Side-chain changes in a nanobody against a Brucella DUF2513 protein

The target is a DUF2513 domain-containing protein from Brucella.

Target sequence: MKLEIDLMRDLLLHIEESASDPISSLTDIVIPSWSKEQIDYHVLQAQEAGFLQAHIDTMPMPEDPMRIEVHYEVMRLTFAGHEFLSAIRQPKHWKVIKSGAKGLGLASLSAIGSFAQAYAKSQIEKHFGVQI

Starting nanobody, numbered sequentially along the chain: EVQLVESGGGLVQAGGSLRLFCAASGFTVSGYLMAWLRQAPGKRREWVALIFQSGSTSYADSVKDRFTISRDNAKNTVSLQMNSLKPEDTAIYFCARLVDLEVDLWGQGTQVTVSS

Modelled complex:
């Protein structure tokens, strides 16, 4: 299953909008452009990168024990999740981060997250940096 | 109502130290990118230090290794420890909250004056 960075952005935005109550959680997330299997994989990747607070269980599928079924309860974004989302929310920043990550061959969400932080720093420095 | 209130400014001799505090109300500092900026007389406002939601920090070259930004989530404050102060550090210091890499909330500022 390939990491789709557009799905990751859609997923994090969805969780932010939906996770307003500290005692409720999200299960069975649906995002129209993406399959259940793709969404489940990205929930796993986001938790492994430290962007989500979630309970996740995996088990063999009943029809095919060689395949893995994913069950999750997503409570909220972590601090790192909010930081990543704040850098990528605006389309103008997302275009640059996506293009840069592809150009650098970044294949992990953790590496893309570090790149996004460096980009955020450069944008803030540009806005408030050397000006007369 | 959301606001930022800076404190800890004052007059200090060159080589001295000060610690600035930024108290936030109406929101949690750990959920946002927070910054210290400063404005010297007759100059544009410049960034000084950043603290990301993750706790990662960044500094302007002019203050690197002399200033330290930190966050106290229990007290909902951001602070700036300023060591080895120089006359060129004289400025009004502002705490700021950033949303989507843009400042959306400013404090009123606190004056720091470094005498030689």
């Amino acid at each position: 299953m390939k990491l789709e960075i557009d799905l990751m952005r859609d997923l994090l935005l969805h969780i932010e909008e939906s996770a307003s109550d500290p005692i409720s959680s999200l299960t069975d997330i649906v995002i129209p452009s993406w399959s259940k299997e793709q969404i489940d994989y990205h929930v796993l990747q986001a938790q492994e990168a430290g962007f989500l607070q979630a309970h996740i269980d995996t088990m063999p599928m009943p029809e095919d024990p060689m395949r893995i079924e994913v069950h999750y309860e997503v409570m909220r974004l972590t601090f790192a999740g909010h930081e990543f989302l704040s850098a990528i929310r605006q389309p103008k920043h997302w275009k640059v981060i996506k293009s840069g990550a592809k150009g650098l061959g970044l294949a992990s969400l953790s590496a893309i997250g570090s790149f996004a932080q460096a980009y955020a720093k450069s944008q803030i420095e540009k806005h408030f940096g050397v000006q007369i | 109502e959301v606001q930022l209130v800076e404190s800890g400014g004052g007059l200090v001799q060159a080589g001295g130290s000060l610690r600035l505090f930024c108290a936030a109300s109406g929101f949690t500092v750990s959920g946002y990118l927070m910054a210290w900026l400063r404005q010297a007389p007759g100059k544009r406002r410049e960034w000084v230090a950043l603290i990301f939601q993750s706790g990662s920090t960044s500094y302007a070259d002019s203050v690197k290794d002399r200033f330290t930004i930190s966050r106290d989530n229990a007290k909902n404050t951001v602070s700036l420890q300023m060591n080895s102060l120089k006359p060129e550090d004289t400025a009004i210091y502002f705490c700021a909250r950033l949303v989507d890499l843009e400042v959306d909330l400013w404090g009123q500022g606190t004056q720091v004056t470094v005498s030689s």

All structures and binding effects here are computed predictions, and experiments might show something different.

The first mutant, V103K in the nanobody's CDR3, is predicted to hurt binding. Neither it nor the starting design can be placed reliably on the target, so contacts cannot tell us why a long, charged lysine does worse than a small, hydrophobic valine. The starting design remains the parent, meaning the best design so far, on which the next mutant is built.

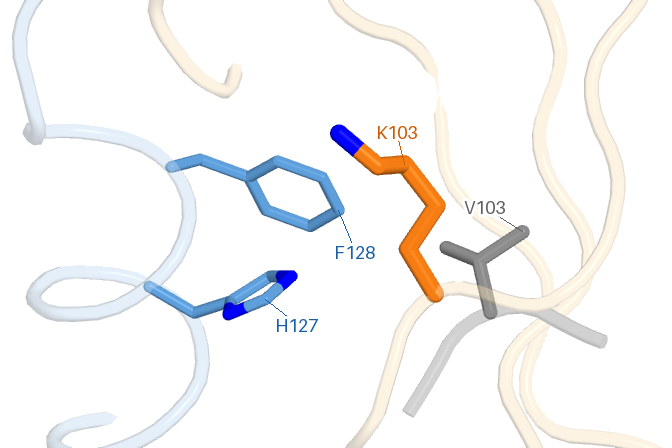
V103K near target H127 and F128, with the old side chain in gray, the new one in orange and target residues in blue. The close-ups each come from a single predicted structure, whose polar contacts are dashed; a bond that most other predictions lack is treated as absent in the text.

For S56N, in CDR2, we expect weaker binding than the parent's. Asparagine keeps the position polar while replacing a hydroxyl with a larger amide. Again there is no trustworthy binding geometry before or after, so the loss goes unexplained, and S56 stays.

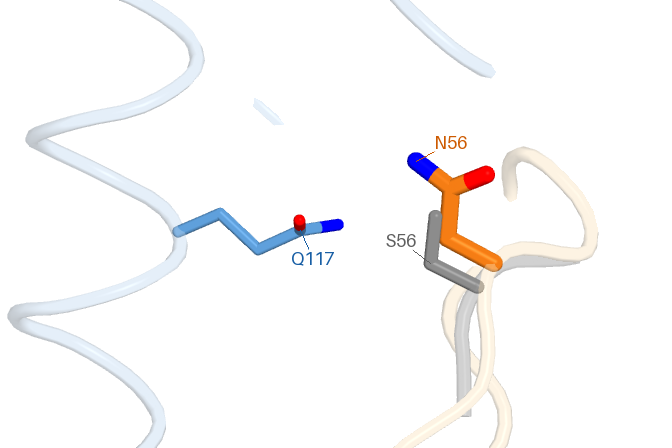
S56N, shown with target Q117.

For G31T, in CDR1, the prediction is far better binding. The nanobody now settles into a defined position, with T31 lying against target H82. Glycine has no side chain and leaves a loop flexible, whereas threonine supplies a small contact surface and restricts the backbone. Either effect could account for the gain. This mutant becomes the parent.

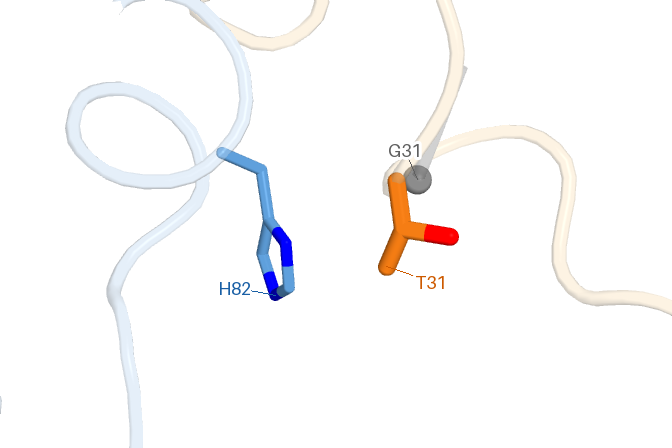
G31T, shown with target H82.

When Q53E is introduced in CDR2, the modelled complex is far weaker. In the parent, Q53 rests against target F79, H82 and E83 and hydrogen-bonds to target S86, all on a helical stretch. With glutamate, the nanobody no longer has a reliable placement. The two side chains are nearly the same shape, but glutamate is negative and lacks the amide's hydrogen-bond donor, which probably makes it a poor neighbor for target E83. The change is dropped.

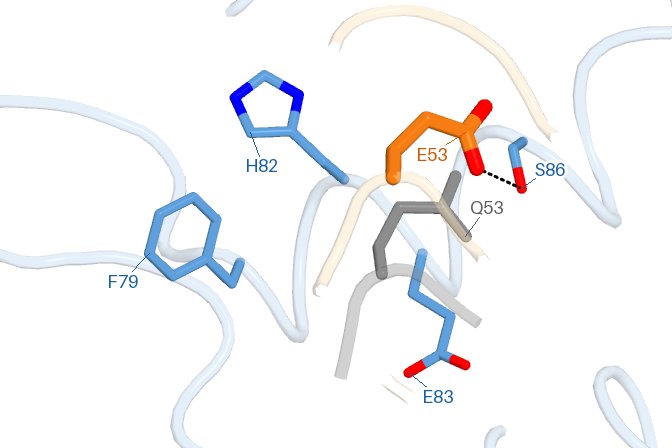
Q53E among target F79, H82, E83 and S86.

Against the target, the CDR3 mutant V99E is predicted to perform better than the parent. Neither valine nor glutamate makes a consistent target contact here, and the differences appear elsewhere. Framework residue W47 gains contact with target K121 and a backbone-to-backbone hydrogen bond with target F128, while nanobody F52 loses contact with K121. The benefit may come indirectly, from a shift in how the nanobody sits. V99E is carried forward with G31T.

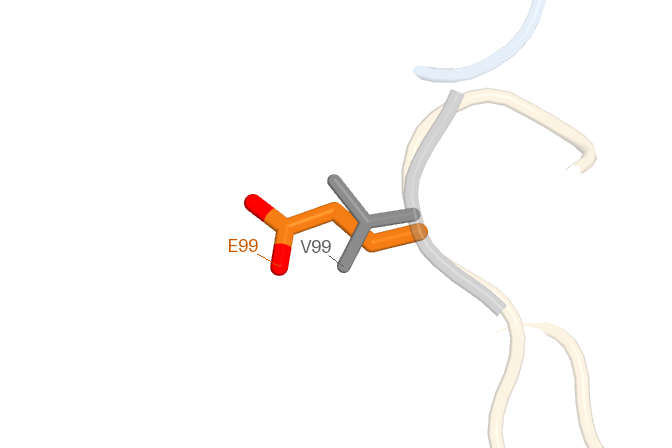
V99E, with no target residue close enough to be drawn.

S56G, in CDR2, seems to hurt binding in the prediction. The parent's S56 hydrogen-bonds to target Q117, and glycine keeps no lasting contact in its place. Nanobody W47 also loses its packing against target K121 and I124. Removing the side chain plausibly costs both a local contact and some stiffness in the loop. The parent is unchanged.

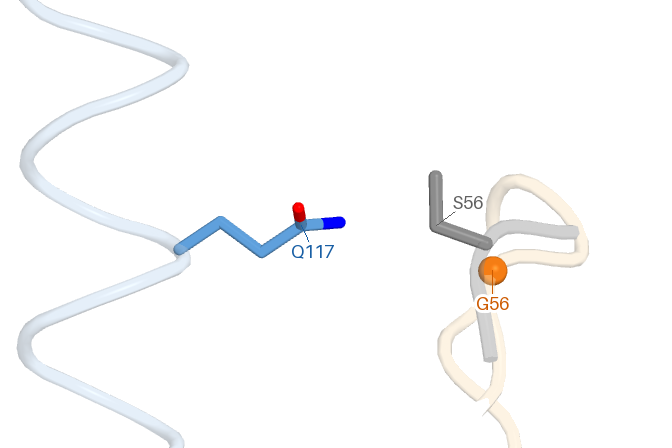
S56G, shown with target Q117.

For S54Y, also in CDR2, we expect much weaker binding than the parent's. S54 fits against target A80 and hydrogen-bonds to target E83 through both backbone and side chain. The tyrosine mutant has no dependable binding geometry. Tyrosine also has a hydroxyl, but carries it at the far end of a large ring, so it probably cannot fit this close to the helix or reproduce serine's bonding. S54 stays.

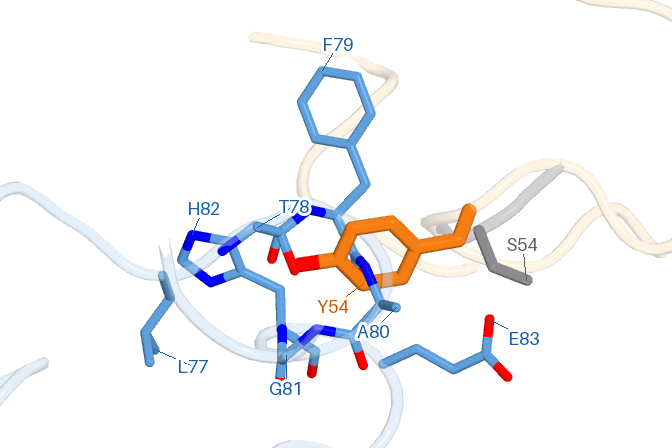
S54Y laid onto the parent's pose, with target residues L77 through E83.

For S30P in CDR1 together with L98F in CDR3, the computed verdict is better binding. P30 touches target F79, as the serine did. F98 keeps leucine's contact with target I124 and also reaches target F128. A larger aromatic side chain suits that hydrophobic patch, and proline may steady CDR1, but the changes arrive together and neither can be given the credit. Both enter the parent.

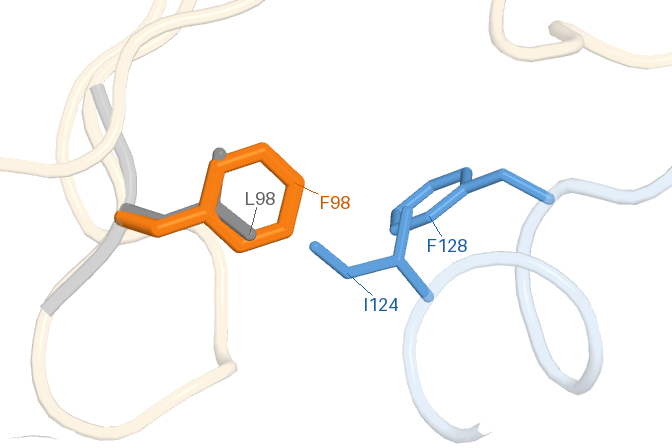
L98F, shown with target I124 and F128.

When Q53E in CDR2 is combined with the reversion F98L in CDR3, the predicted complex is far weaker. E53 keeps the hydrogen bond to target S86 and still touches H82 and E83, but it loses F79 and brings its negative charge close to that of E83. L98 retains target I124 and gives up F128. Since Q53E alone was very damaging earlier, this mutant cannot tell us how much the ring at position 98 is worth. Neither change is kept.

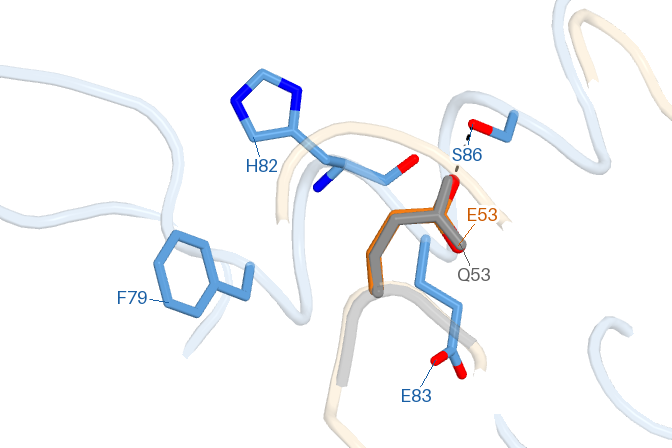
Q53E in the double mutant, with target F79, H82, E83 and S86.

The mutant with L50Y in CDR2 and D100S in CDR3 is predicted to perform on par with the parent. L50 touches only target I124, whereas Y50 extends to K121 and E125 as well and hydrogen-bonds to E125. D100 makes a salt bridge with target R89 and a hydrogen bond to Q90. S100 still touches both, but trades those bonds for a hydrogen bond to R89.

Elsewhere, nanobody E99 takes up a salt bridge with target R89, and nanobody F52 meets target A120. On the debit side, nanobody W47 loses target K121, and nanobody S56 and S58 lose their hydrogen bonds to target Q117 and K121, respectively. Gains and losses may cancel, though we cannot separate the effects of the two changes. The parent stays.

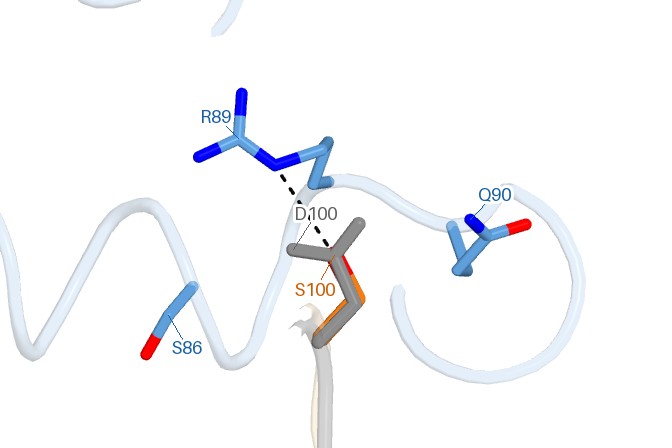
D100S, shown with target S86, R89 and Q90.

S56P, in CDR2, looks neutral for predicted binding. Proline cannot make serine's hydrogen bond to target Q117, but its ring rests against that residue instead. Nanobody W47 loses contact with target K121. Compare glycine, which gave up Q117 altogether and did worse: the hydrogen bond appears dispensable if a compact side chain maintains the contact. Asparagine may fit less well, although it was tried in a design with no defined geometry. S56 is retained.

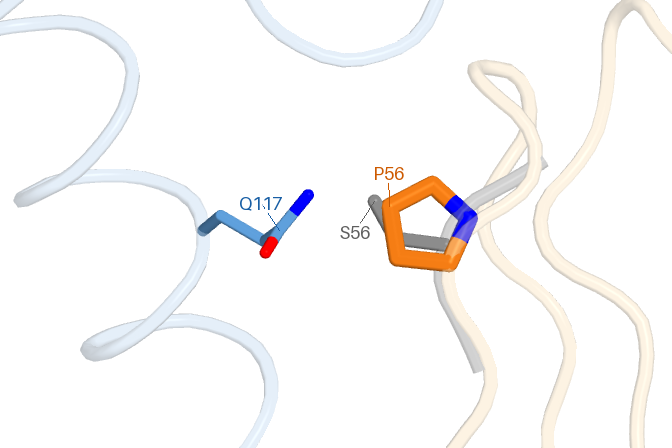
S56P, shown with target Q117.

For Q53D, in CDR2, we expect binding far weaker than the parent's. Glutamine's contacts with target F79, H82, E83 and S86 give way to a complex that cannot be modelled with confidence. Aspartate would bring the same charge as glutamate toward target E83, and its shorter side chain may also struggle to reach S86. The change is discarded.

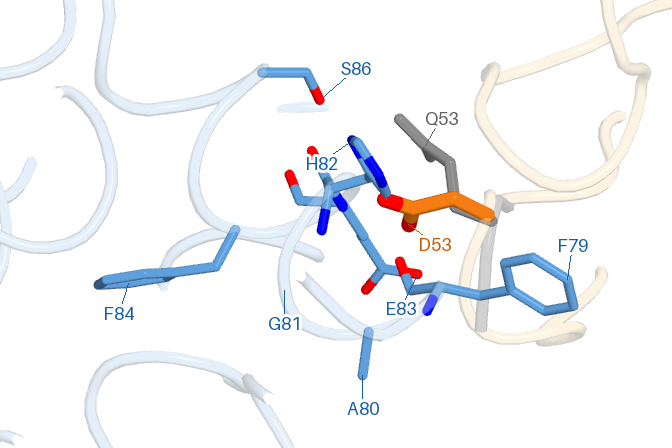
Q53D laid onto the parent's pose, with target residues including F79, H82, E83 and S86.

For L101S, in CDR3, the prediction is far worse binding. The parent's L101 nestles among target A87, H93, Y119, A120 and Q123, bridging helical segments that lie well apart in the sequence. With serine, the nanobody finds no convincing position. Leucine likely acts as a hydrophobic anchor, filling a space that a small polar side chain would leave largely empty. L101 stays.

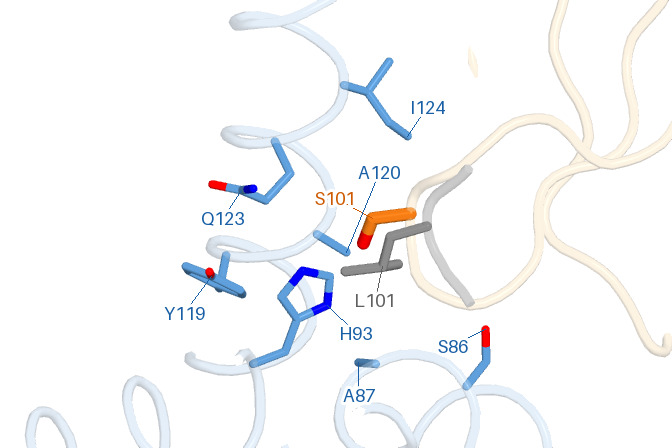
L101S, with target residues including A87, H93, Y119, A120 and Q123.

When F52Y is introduced in CDR2, the modelled complex is weaker. F52 lies against target E83 and Q117, and Y52 keeps only E83. Nanobody S56 also loses its hydrogen bond to Q117, and nanobody W47 loses both its contact with target K121 and its backbone hydrogen bond with target F128. The only addition is a hydroxyl, so perhaps making room for it displaces neighboring parts of the interface. The parent keeps F52.

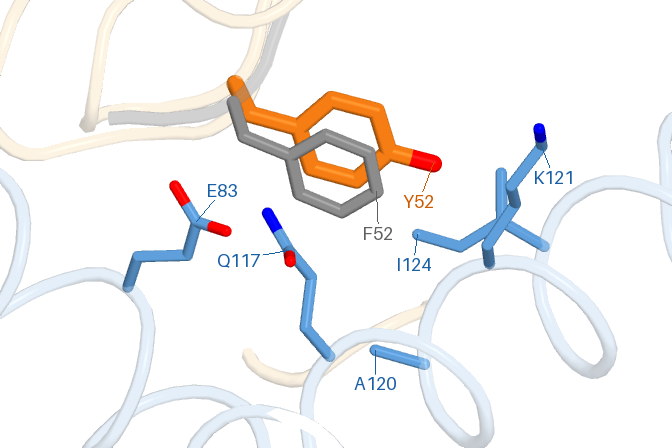
F52Y, shown with target E83, Q117, A120, K121 and I124.

Against the target, the CDR2 double mutant L50I and S58F is predicted to do about as well as the parent. I50 touches target I124 just as leucine does. F58 gives up serine's hydrogen bond to target K121, but stays against that residue and reaches Q117 too. Nanobody F52 gains target A120, while nanobody W47 loses target K121. New packing may be making up for the lost interactions, with no net benefit. Neither change is carried forward.

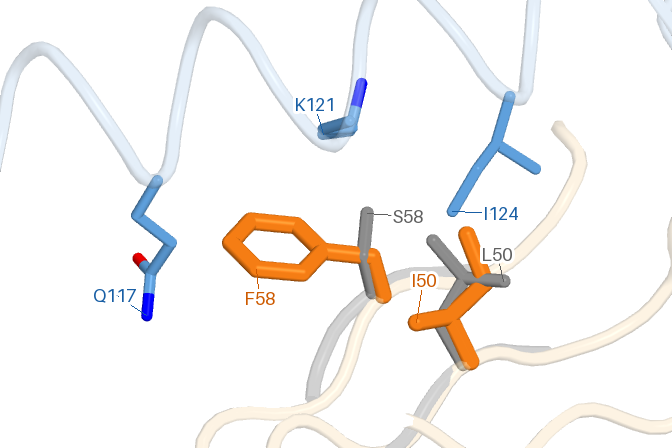
S58F and L50I, shown with target Q117, K121 and I124.

Q53E, now made alone in the current parent, is predicted to hurt binding severely. This time E53 preserves glutamine's contacts with target F79, H82 and E83, and the hydrogen bond to S86. Farther away, nanobody W47 loses target K121 and nanobody D100 loses its hydrogen bond to target Q90. The clearest local difference is the negative charge beside target E83, so repulsion is a likely cause. Q53E thus does great damage even with F98 in place, and it is again dropped.

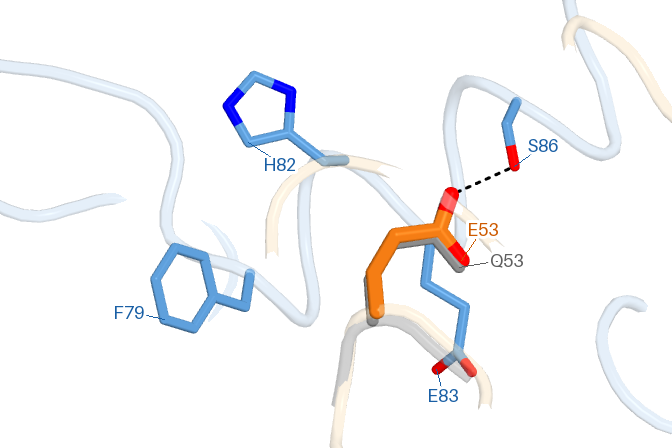
Q53E as a single change, with target F79, H82, E83 and S86.

For Q53H, at the same CDR2 position, we expect much weaker binding than the parent's. Histidine still lies against target F79, H82 and E83, but the hydrogen bond to S86 is gone, and nanobody T31 loses contact with target H82. Histidine is not acidic, so charge repulsion cannot explain every loss at this position. The site seems to need glutamine's combination of a neutral amide, sufficient reach and a slim, flexible shape. Q53 stays.

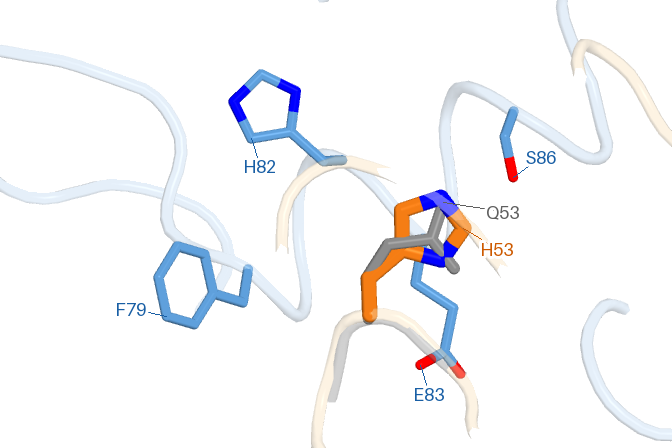
Q53H, shown with target F79, H82, E83 and S86.

The best design overall is the parent that carries S30P, G31T, L98F and V99E. It is predicted to bind far better than the starting nanobody, and its interface is modelled with confidence.

Final sequence: EVQLVESGGGLVQAGGSLRLFCAASGFTVPTYLMAWLRQAPGKRREWVALIFQSGSTSYADSVKDRFTISRDNAKNTVSLQMNSLKPEDTAIYFCARFEDLEVDLWGQGTQVTVSS

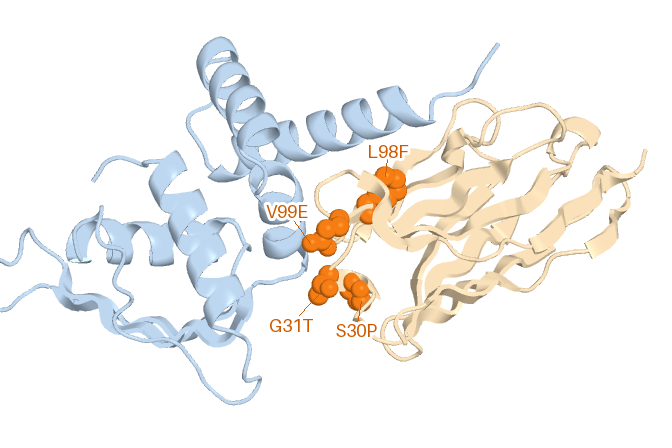
The whole final complex, with the target in pale blue, the nanobody in pale orange and the side chains that differ from the start as orange spheres.

Along the target's helical stretch from F79 to S86, the predictions favor closely fitted, uncharged side chains. In the nanobody, that means glutamine at 53 to bond with target S86, a small serine at 54 to bond with target E83, and phenylalanine over tyrosine at 52. Threonine at 31, which touches target F79 and H82 in the final complex, is strongly preferred to glycine.

They also favor hydrophobic coverage of the neighboring surface. Nanobody L101 fills the site around target A87, Y119 and A120. Target I124 and F128 are both met by nanobody W47 and F98, with L33 and L50 joining in at I124, and L37, V103 and W106 at F128. The benefit of F98 is established only in combination with P30, and E99 helps without a consistent contact of its own. Nanobody D100 and E102 form salt bridges with target R89 and K92, though neither is tested alone.

There is some latitude at nanobody positions 50, 58 and 100, where the paired changes tried leave predicted binding about level, and at 56, which accepts proline. The predictions argue most strongly against an acid or histidine at 53, a bulky ring at 54 and a small polar residue at 101. They also disfavor tyrosine at 52, glycine at 56 and, in the starting design, asparagine at 56 and lysine at 103.